Substitutions in a minibinder against a Lysinibacillus cysteine-rich CPCC domain-containing protein

The target is a cysteine-rich CPCC domain-containing protein from Lysinibacillus.

Target sequence: MLIFSRELALTNYAIYKISSLSKNEIDNILCSDYLDEEGETKEYDSVYSPNVQNFLVGHFTTIILVGISNNFLKKFLEDCFKDDVNIIGDEEVLYKCPCCGYLTLSTRGEYEVCRVCMWEDDGRSENDIERISSVNHSSIKDYRDKHRMLLEPENIPYKKGD

Starting binder sequence: QEEITASEQAEAIFFFLKLIFEHFGERFAEDIEEFIEDADELSEEEVKERLEEMAKDLESMVDLFLEYLEALAEAIESEETRTKEEE

Modelled complex:
């Protein structure tokens, strides 16, 4: 049995994901997010340089992968190492998306986009399913029907809320 | 089971680093293949530039891998020291 802290599990998953990207995919991320104080892309000798890779790992672990469930990380690591894995530590504390019910939101009512269903959170209650949301151009009820494929529970890497 | 041994953790990390190093090797091999396909159409100066860029990429990959190995070795030493002091 292999034992991982959540921090180490996320770091290894981030390194794996980044190593699987093409140079073009990395360049696109760096153009968007590897910026100096003036908003210009920082210079680097290679996308593989330690400074760039350390930035990418931090970007993934603190932003891209926030809220990934320990169950998903366990399955990923078990598949990689061909051994039983136990993860120690709790997932980040996130709010439940009022549309899909997954724990994906760092705040409420600030139009954060849910990573599972893409609903933009205007702060409404999960019971407020009939009122049209101006930013989503839909009610929750209609949005669920239209986006059923995003809401189906198959390998969703986030925790479902109560 | 709430304890993680340094040996079990190190073995898992080394295996994972091996997998990551294989991915880097694949990327570099792709660069070599592309260079071979283009070589007859490149000027002497373009060949030099391509080889210099490939050398920078390889050096950076090695530097990164060494940093990961050093960080792992430090983590293992810290765990062993902390465990002894607690006894």
């Amino acid at each position: 049995m292999l034992i991982f802290s959540r921090e180490l599990a996320l770091t290894n998953y981030a390194i794996y994901k980044i190593s699987s990207l093409s140079k073009n995919e990395i360049d696109n991320i760096l153009c968007s997010d590897y910026l100096d104080e003036e908003g210009e892309t920082k210079e680097y000798d290679s996308v593989y340089s330690p400074n760039v890779q350390n930035f990418l790992v931090g970007h993934f672990t603190t932003i891209i992968l926030v809220g990934i469930s320990n169950n998903f990380l366990k399955k990923f690591l078990e598949d990689c190492f061909k051994d039983d894995v136990n993860i120690i530590g709790d997932e980040e504390v996130l709010y439940k998306c009022p549309c899909c019910g997954y724990l994906t939101l760092s705040t409420r009512g600030e139009y954060e986009v849910c990573r599972v269903c893409m609903w933009e959170d205007d702060g409404r209650s999960e019971n407020d399913i009939e009122r049209i949301s101006s930013v989503n151009h839909s009610s929750i009820k209609d949005y669920r029907d239209k986006h059923r494929m995003l809401l189906e529970p198959e390998n969703i890497p986030y925790k479902k809320g109560d | 089971q709430e304890e993680i041994t340094a040996s079990e953790q190190a073995e898992a990390i080394f295996f994972f680093l091996k997998l990551i190093f294989e991915h880097f090797g694949e990327r570099f091999a792709e660069d070599i293949e592309e260079f071979i396909e283009d070589a007859d159409e490149l000027s002497e100066e373009e060949v030099k530039e391509r080889l210099e860029e490939m050398a920078k990429d390889l050096e950076s990959m090695v530097d990164l891998f060494l940093e990961y190995l050093e960080a792992l070795a430090e983590a293992i030493e810290s765990e062993e020291t902390r465990t002894k002091e607690e006894e």

All structures and effects come from comparing computed models, and none is measured.

The variant carrying binder substitutions p.Ile4Thr and p.Ser60Ala is predicted to bind more strongly than the starting design. Ile4, in the binder's opening loop, has no consistent contact, whereas Thr4 hydrogen-bonds to the backbone of target Ser5 and touches target Leu8. In helix 2, Ala60 rests against target Tyr48 and Ser49, as Ser60 does. Binder Phe24 gains target Tyr48, while some other helix 1 contacts lapse. The new backbone bond may explain the gain, though neither substitution is tested alone. This candidate becomes the parent sequence.

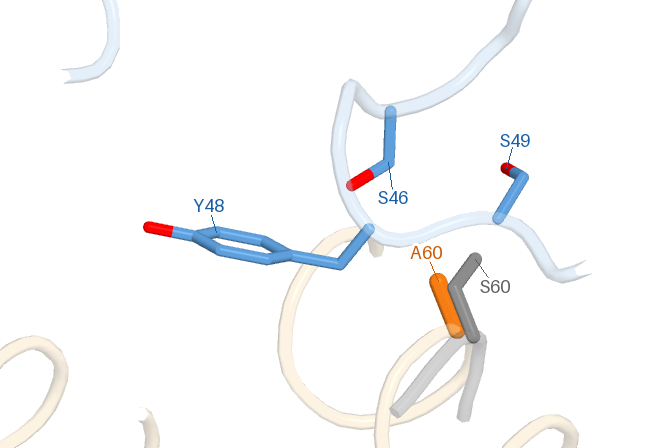
The p.Ser60Ala site beside target Ser46, Tyr48 and Ser49, with the old side chain gray, the new one orange and target residues blue. These views use one predicted model apiece and draw its polar contacts as dashes; the description keeps to bonds found in a majority of the models.

Under p.Arg50Val and p.Asp63Glu, both in helix 2, predicted binding is essentially unaffected. Neither Arg50 nor Val50 engages the target, and the longer Glu63 keeps the charge of Asp63 and its contact with target Pro50. The parent sequence stays.

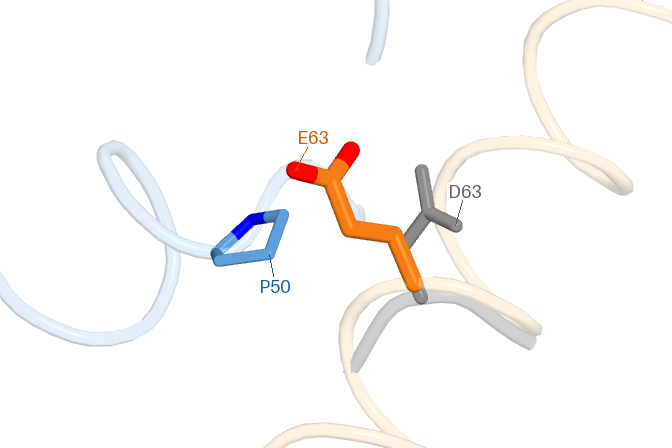
The p.Asp63Glu site beside target Pro50.

What p.His23Met and p.Arg27His produce in the model is much tighter binding. Both lie in helix 1. His23 touches target Tyr16 and Ser19, while the flexible, nonpolar Met23 lies against target Ser19 and Tyr48. Arg27 only grazes target Tyr48, but His27 hydrogen-bonds to it and to the backbone of target Leu21, and also meets target Ser22 and Lys23. A compact ring able to donate and accept hydrogen bonds seems to suit this polar site, although Met23 may share the credit. Both substitutions enter the parent sequence.

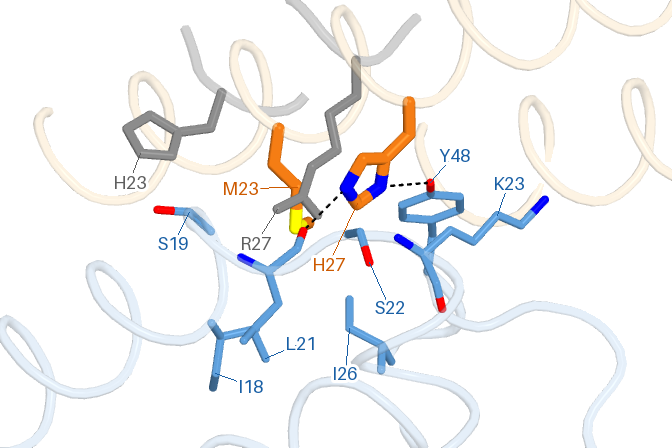
The p.Arg27His and p.His23Met sites near target Ser19, Leu21, Ser22, Lys23 and Tyr48.

The p.Gln1Asn and p.Met61Ile variant is predicted to bind less strongly. At the binder's N terminus, the shorter Asn1 loses the contact of Gln1 with target Ile3. In helix 2, Ile61 settles against target Tyr48, which Met61 only brushes. The terminal loss may outweigh that gain, but the effects are not separated. The parent sequence is retained.

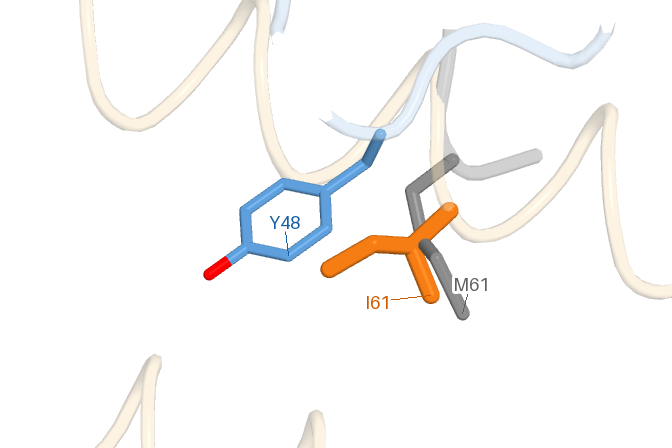
The p.Met61Ile site beside target Tyr48.

Under p.Phe15Leu and p.Tyr68Leu, modelled binding is about the same. In helix 1, Leu15 keeps the contacts of Phe15 with target Cys80 and Phe81 and adds target Asn12, suggesting that this hydrophobic patch needs no aromatic partner. In helix 2, Leu68 gives up the faint contact of Tyr68 with target Ile15. Binder Glu8 gains target Phe4, while binder Phe16 loses target Thr11 and Asn12. Neither substitution is kept.

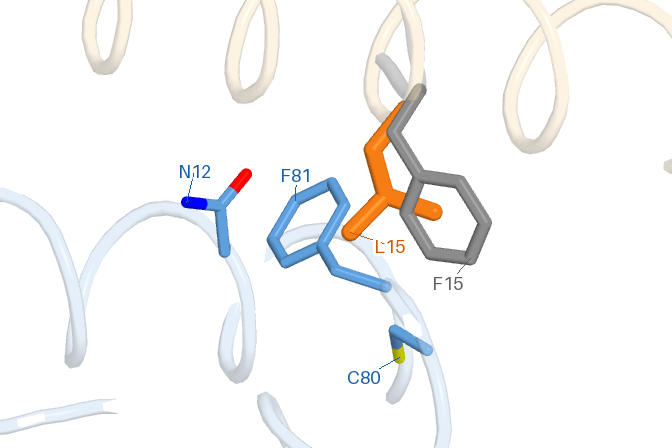
The p.Phe15Leu site with target Asn12, Cys80 and Phe81.

What p.Phe24Gln and p.Ala60Pro produce is far weaker predicted binding. In the parent sequence, Phe24 and Ala60 both contact target Tyr48, and Ala60 also meets target Ser49. The variant cannot be placed reliably on the target, so its contacts are unknown. Glutamine removes an aromatic surface and proline tends to disrupt helices, so either could be responsible. The candidate is discarded.

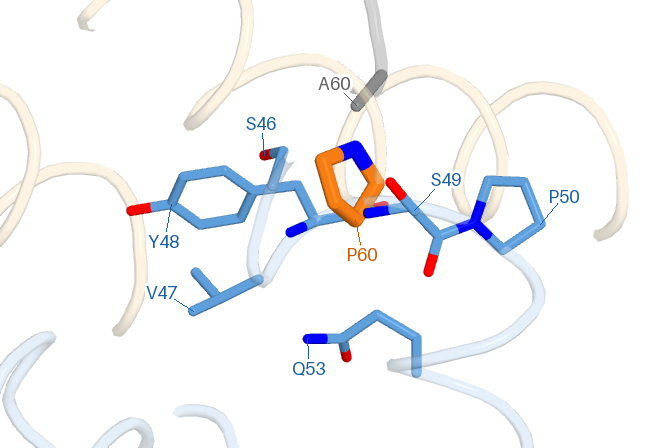
The p.Ala60Pro site, with the variant superimposed on the parent pose, near target Tyr48, Ser49 and Pro50.

The variant with p.Gln9Asn, p.Glu11Val, p.Ala12Ser and p.Leu19Ile, all in helix 1, is expected to bind about as strongly as the parent sequence. Asn9, like Gln9, skims target Leu8. Val11 rests on target Phe81, whereas Glu11 only grazes it and target Leu2. Ser12 keeps the contact of Ala12 with target Leu8 and adds a hydrogen bond to target Asn12. Ile19 retains target Ile15 but, unlike Leu19, misses target Tyr16. The added contacts bring no clear net benefit, and the parent sequence stands.

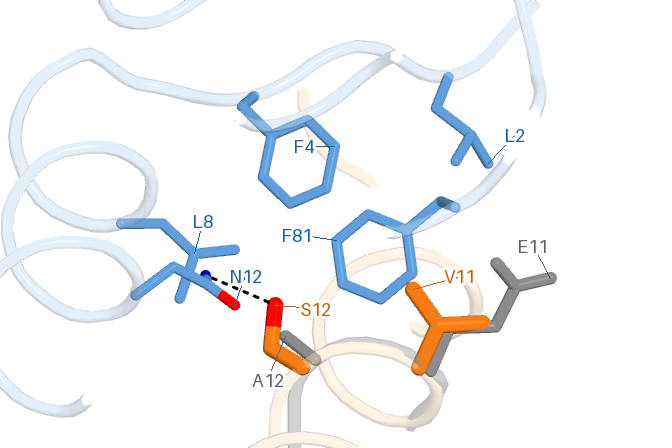
The p.Ala12Ser and p.Glu11Val sites near target Leu8, Asn12 and Phe81.

Under p.Thr4Ile and p.Asp31Leu, predicted binding is much worse. Thr4 in the parent sequence hydrogen-bonds to the backbone of target Ile3 and Ser5, while Ile4, lacking a hydroxyl, merely touches the latter. In helix 1, Leu31 cannot replace the salt bridge from Asp31 to target Lys23. Binder Glu8 and His27 also lose their bonds to the target backbone. Polar anchors at both ends of helix 1 thus disappear together, which plausibly explains the size of the decline. Neither substitution is kept.

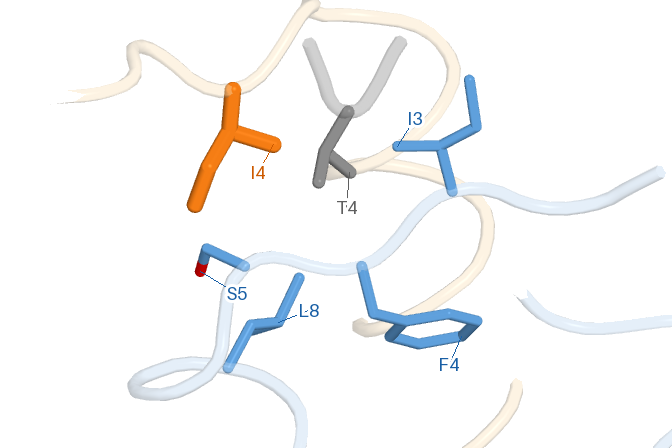
The p.Thr4Ile site beside target Ile3, Phe4, Ser5 and Leu8.

What p.His27Asn and p.Ala60Met produce in the model is weaker binding. Asn27 still hydrogen-bonds to target Tyr48 and touches target Lys23, but lacks the reach of His27 to target Leu21 and Ser22. Met60 adds target Ser46 to the contacts of Ala60, and binder Lys56 gains target Asp45. The lost backbone bond may matter more than these additions, though methionine could also be too bulky here. The parent sequence stays.

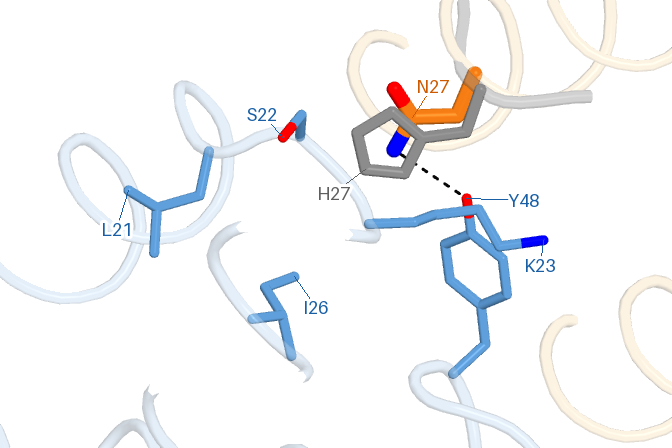
The p.His27Asn site with target Leu21, Ser22, Lys23 and Tyr48.

The p.Glu2Arg and p.Glu8Lys variant is predicted to bind far less strongly. In the opening loop, Glu2 lightly touches target Ile3 and Ile88. In helix 1, Glu8 lies against target Leu2 and Ile3 and hydrogen-bonds to the Ile3 backbone. Neither basic replacement holds a contact, binder Thr4 loses its backbone bonds, and binder Ala12 leaves target Leu8. A carboxylate can accept a bond from a backbone amide and lysine cannot, so the charge reversals may release this whole end of the binder. The candidate is discarded.

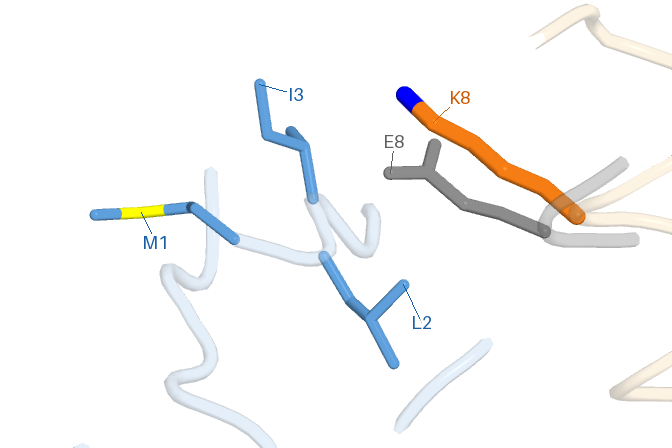
The p.Glu8Lys site beside target Met1, Leu2 and Ile3.

Under p.Glu8Met, p.Gln9Phe, p.Glu11Asn and p.Phe16Leu, all in helix 1, modelled binding is much worse. No dependable arrangement of the complex emerges, so new contacts cannot be assigned. In the parent sequence, Gln9 and Glu11 are marginal, Phe16 covers target Thr11, Asn12 and Ile15, and Glu8 supplies a backbone bond that methionine cannot match. Losing that bond is one possible cause among several. The parent sequence is retained.

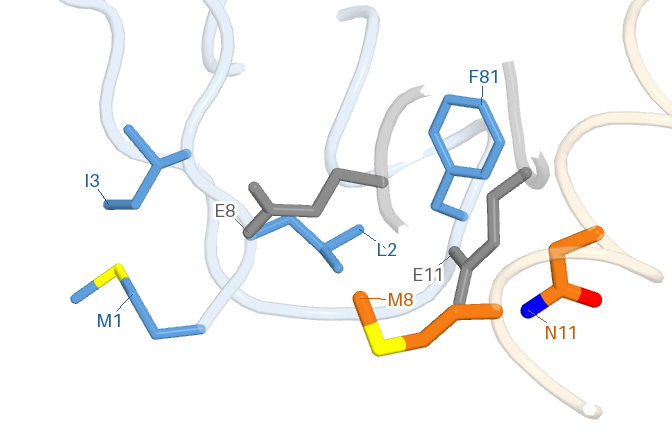
The p.Glu8Met and p.Glu11Asn sites, with the variant superimposed on the parent pose, near target Leu2, Ile3 and Phe81.

What p.Phe15Met, p.Phe16Gln, p.Met61Ile and p.Glu67Gln produce is tighter predicted binding. Met15 keeps the contacts of Phe15 with target Cys80 and Phe81 and extends to target Asn12 and Phe76. Gln16 gives up target Thr11 but stays against target Asn12 and Ile15, hydrogen-bonding to the asparagine as Phe16 cannot. In helix 2, Ile61 again firms up the contact with target Tyr48, and Gln67 touches target Pro50 as Glu67 does. Binder Ala12 gains a backbone bond to target Asn12, and binder Tyr68 settles on target Ile15. A better fit around target Asn12 may underlie the gain, but no substitution is isolated, and Ile61 also appears in an earlier candidate with weaker predicted binding. All four enter the parent sequence.

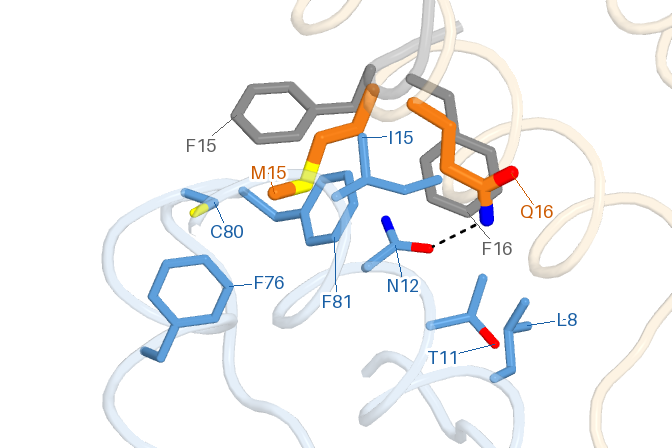
The p.Phe15Met and p.Phe16Gln sites among target Asn12, Ile15, Phe76, Cys80 and Phe81.

The p.Gln9Glu and p.Tyr68Phe variant is expected to bind about as strongly as the new parent sequence. Glu9 remains at the fringe of target Leu8, and Phe68 meets target Ile15 just as Tyr68 does, suggesting that the hydroxyl contributes little. Neither substitution is kept.

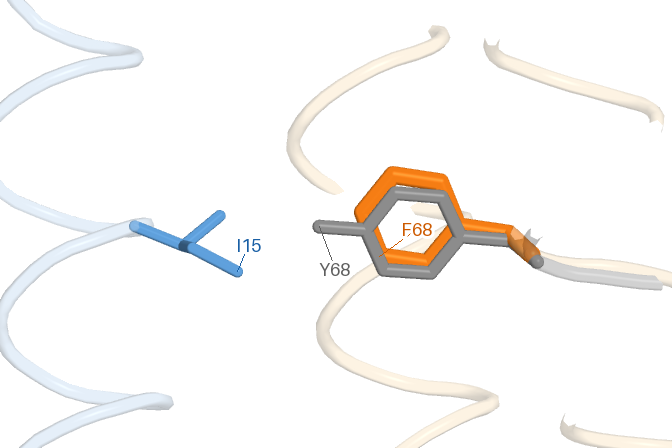
The p.Tyr68Phe site beside target Ile15.

Under p.Glu11Asp and p.Leu19Phe, predicted binding is largely unaffected. Asp11 makes firmer contact with target Phe81 than Glu11 does. Phe19 keeps the contacts of Leu19 with target Ile15 and Tyr16 and reaches target Phe76, while binder Met15 loses target Phe76 and Asn12. The larger ring may simply take over space from its neighbor. The parent sequence stays.

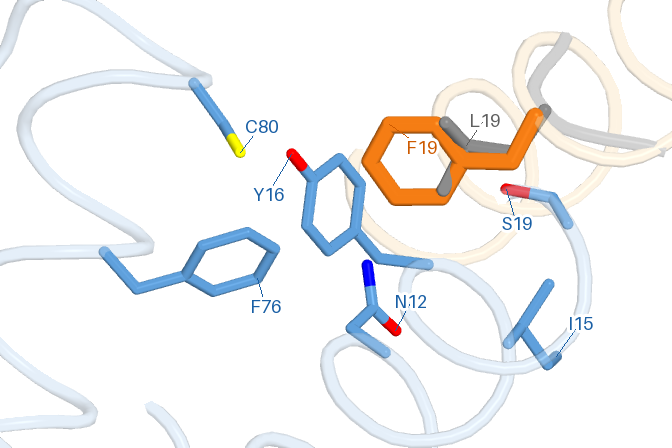
The p.Leu19Phe site near target Ile15, Tyr16 and Phe76.

What p.Glu11Leu, p.Phe24Val, p.His27Trp and p.Asp31Ser produce in the model is weaker binding. Leu11 sits more firmly than Glu11 on target Leu2 and Phe81, but the smaller Val24 no longer reaches target Tyr48. Trp27 touches only that tyrosine, without the hydrogen bonds of His27, and Ser31 forfeits the salt bridge to target Lys23. Binder Met15 and Ile20 also lose contacts. The losses around target Lys23 and Tyr48 likely dominate, and the candidate is discarded.

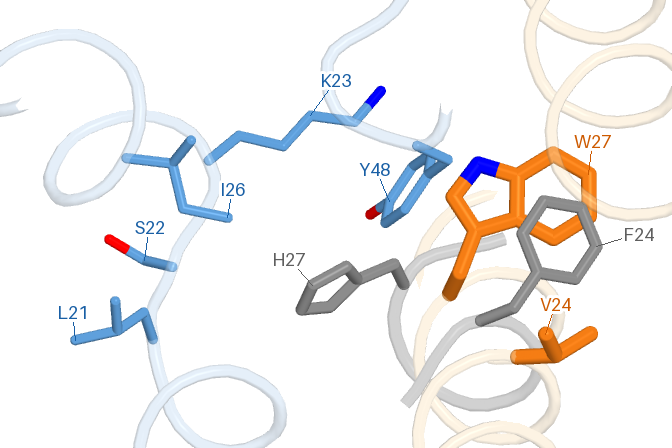
The p.His27Trp and p.Phe24Val sites near target Leu21, Lys23 and Tyr48.

The best design overall is the parent sequence carrying p.Ile4Thr, p.Phe15Met, p.Phe16Gln, p.His23Met, p.Arg27His, p.Ser60Ala, p.Met61Ile and p.Glu67Gln. It is predicted to bind far better than the starting design, with a confidently modelled interface.

Final binder sequence: QEETTASEQAEAIFMQLKLIFEMFGEHFAEDIEEFIEDADELSEEEVKERLEEMAKDLEAIVDLFLQYLEALAEAIESEETRTKEEE

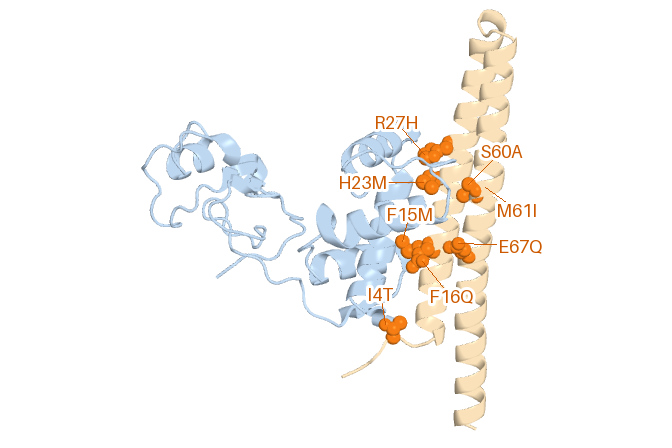
The final complex, with the target pale blue, the binder pale orange and side chains that differ from the start shown as orange spheres.

The predictions favor a binder with polar anchors at both ends of helix 1. At one end, Thr4 and Glu8 hydrogen-bond to the backbone of the target's N-terminal strand. At the other, His27 bonds to target Leu21 and Tyr48, and acidic Asp31, joined by Asp57, pairs with target Lys23. Between them, the models favor flexible, nonpolar Met15 against target Phe76, Cys80 and Phe81, a hydrogen-bonding Gln16 at target Asn12, and hydrophobic residues at positions 19 and 20 over target Ile15. Target Tyr48 is best surrounded by nonpolar Met23, Phe24, Ile61 and a small Ala60.

Binder positions 9, 11, 50, 63 and 68 appear tolerant of some change, and extra contacts alone do not guarantee a predicted gain. Because substitutions occur in groups, individual roles remain inferences. With that limit, the predictions argue against reversing the N-terminal acidic charges, replacing the polar anchors, removing the ring at position 24 or placing proline in helix 2.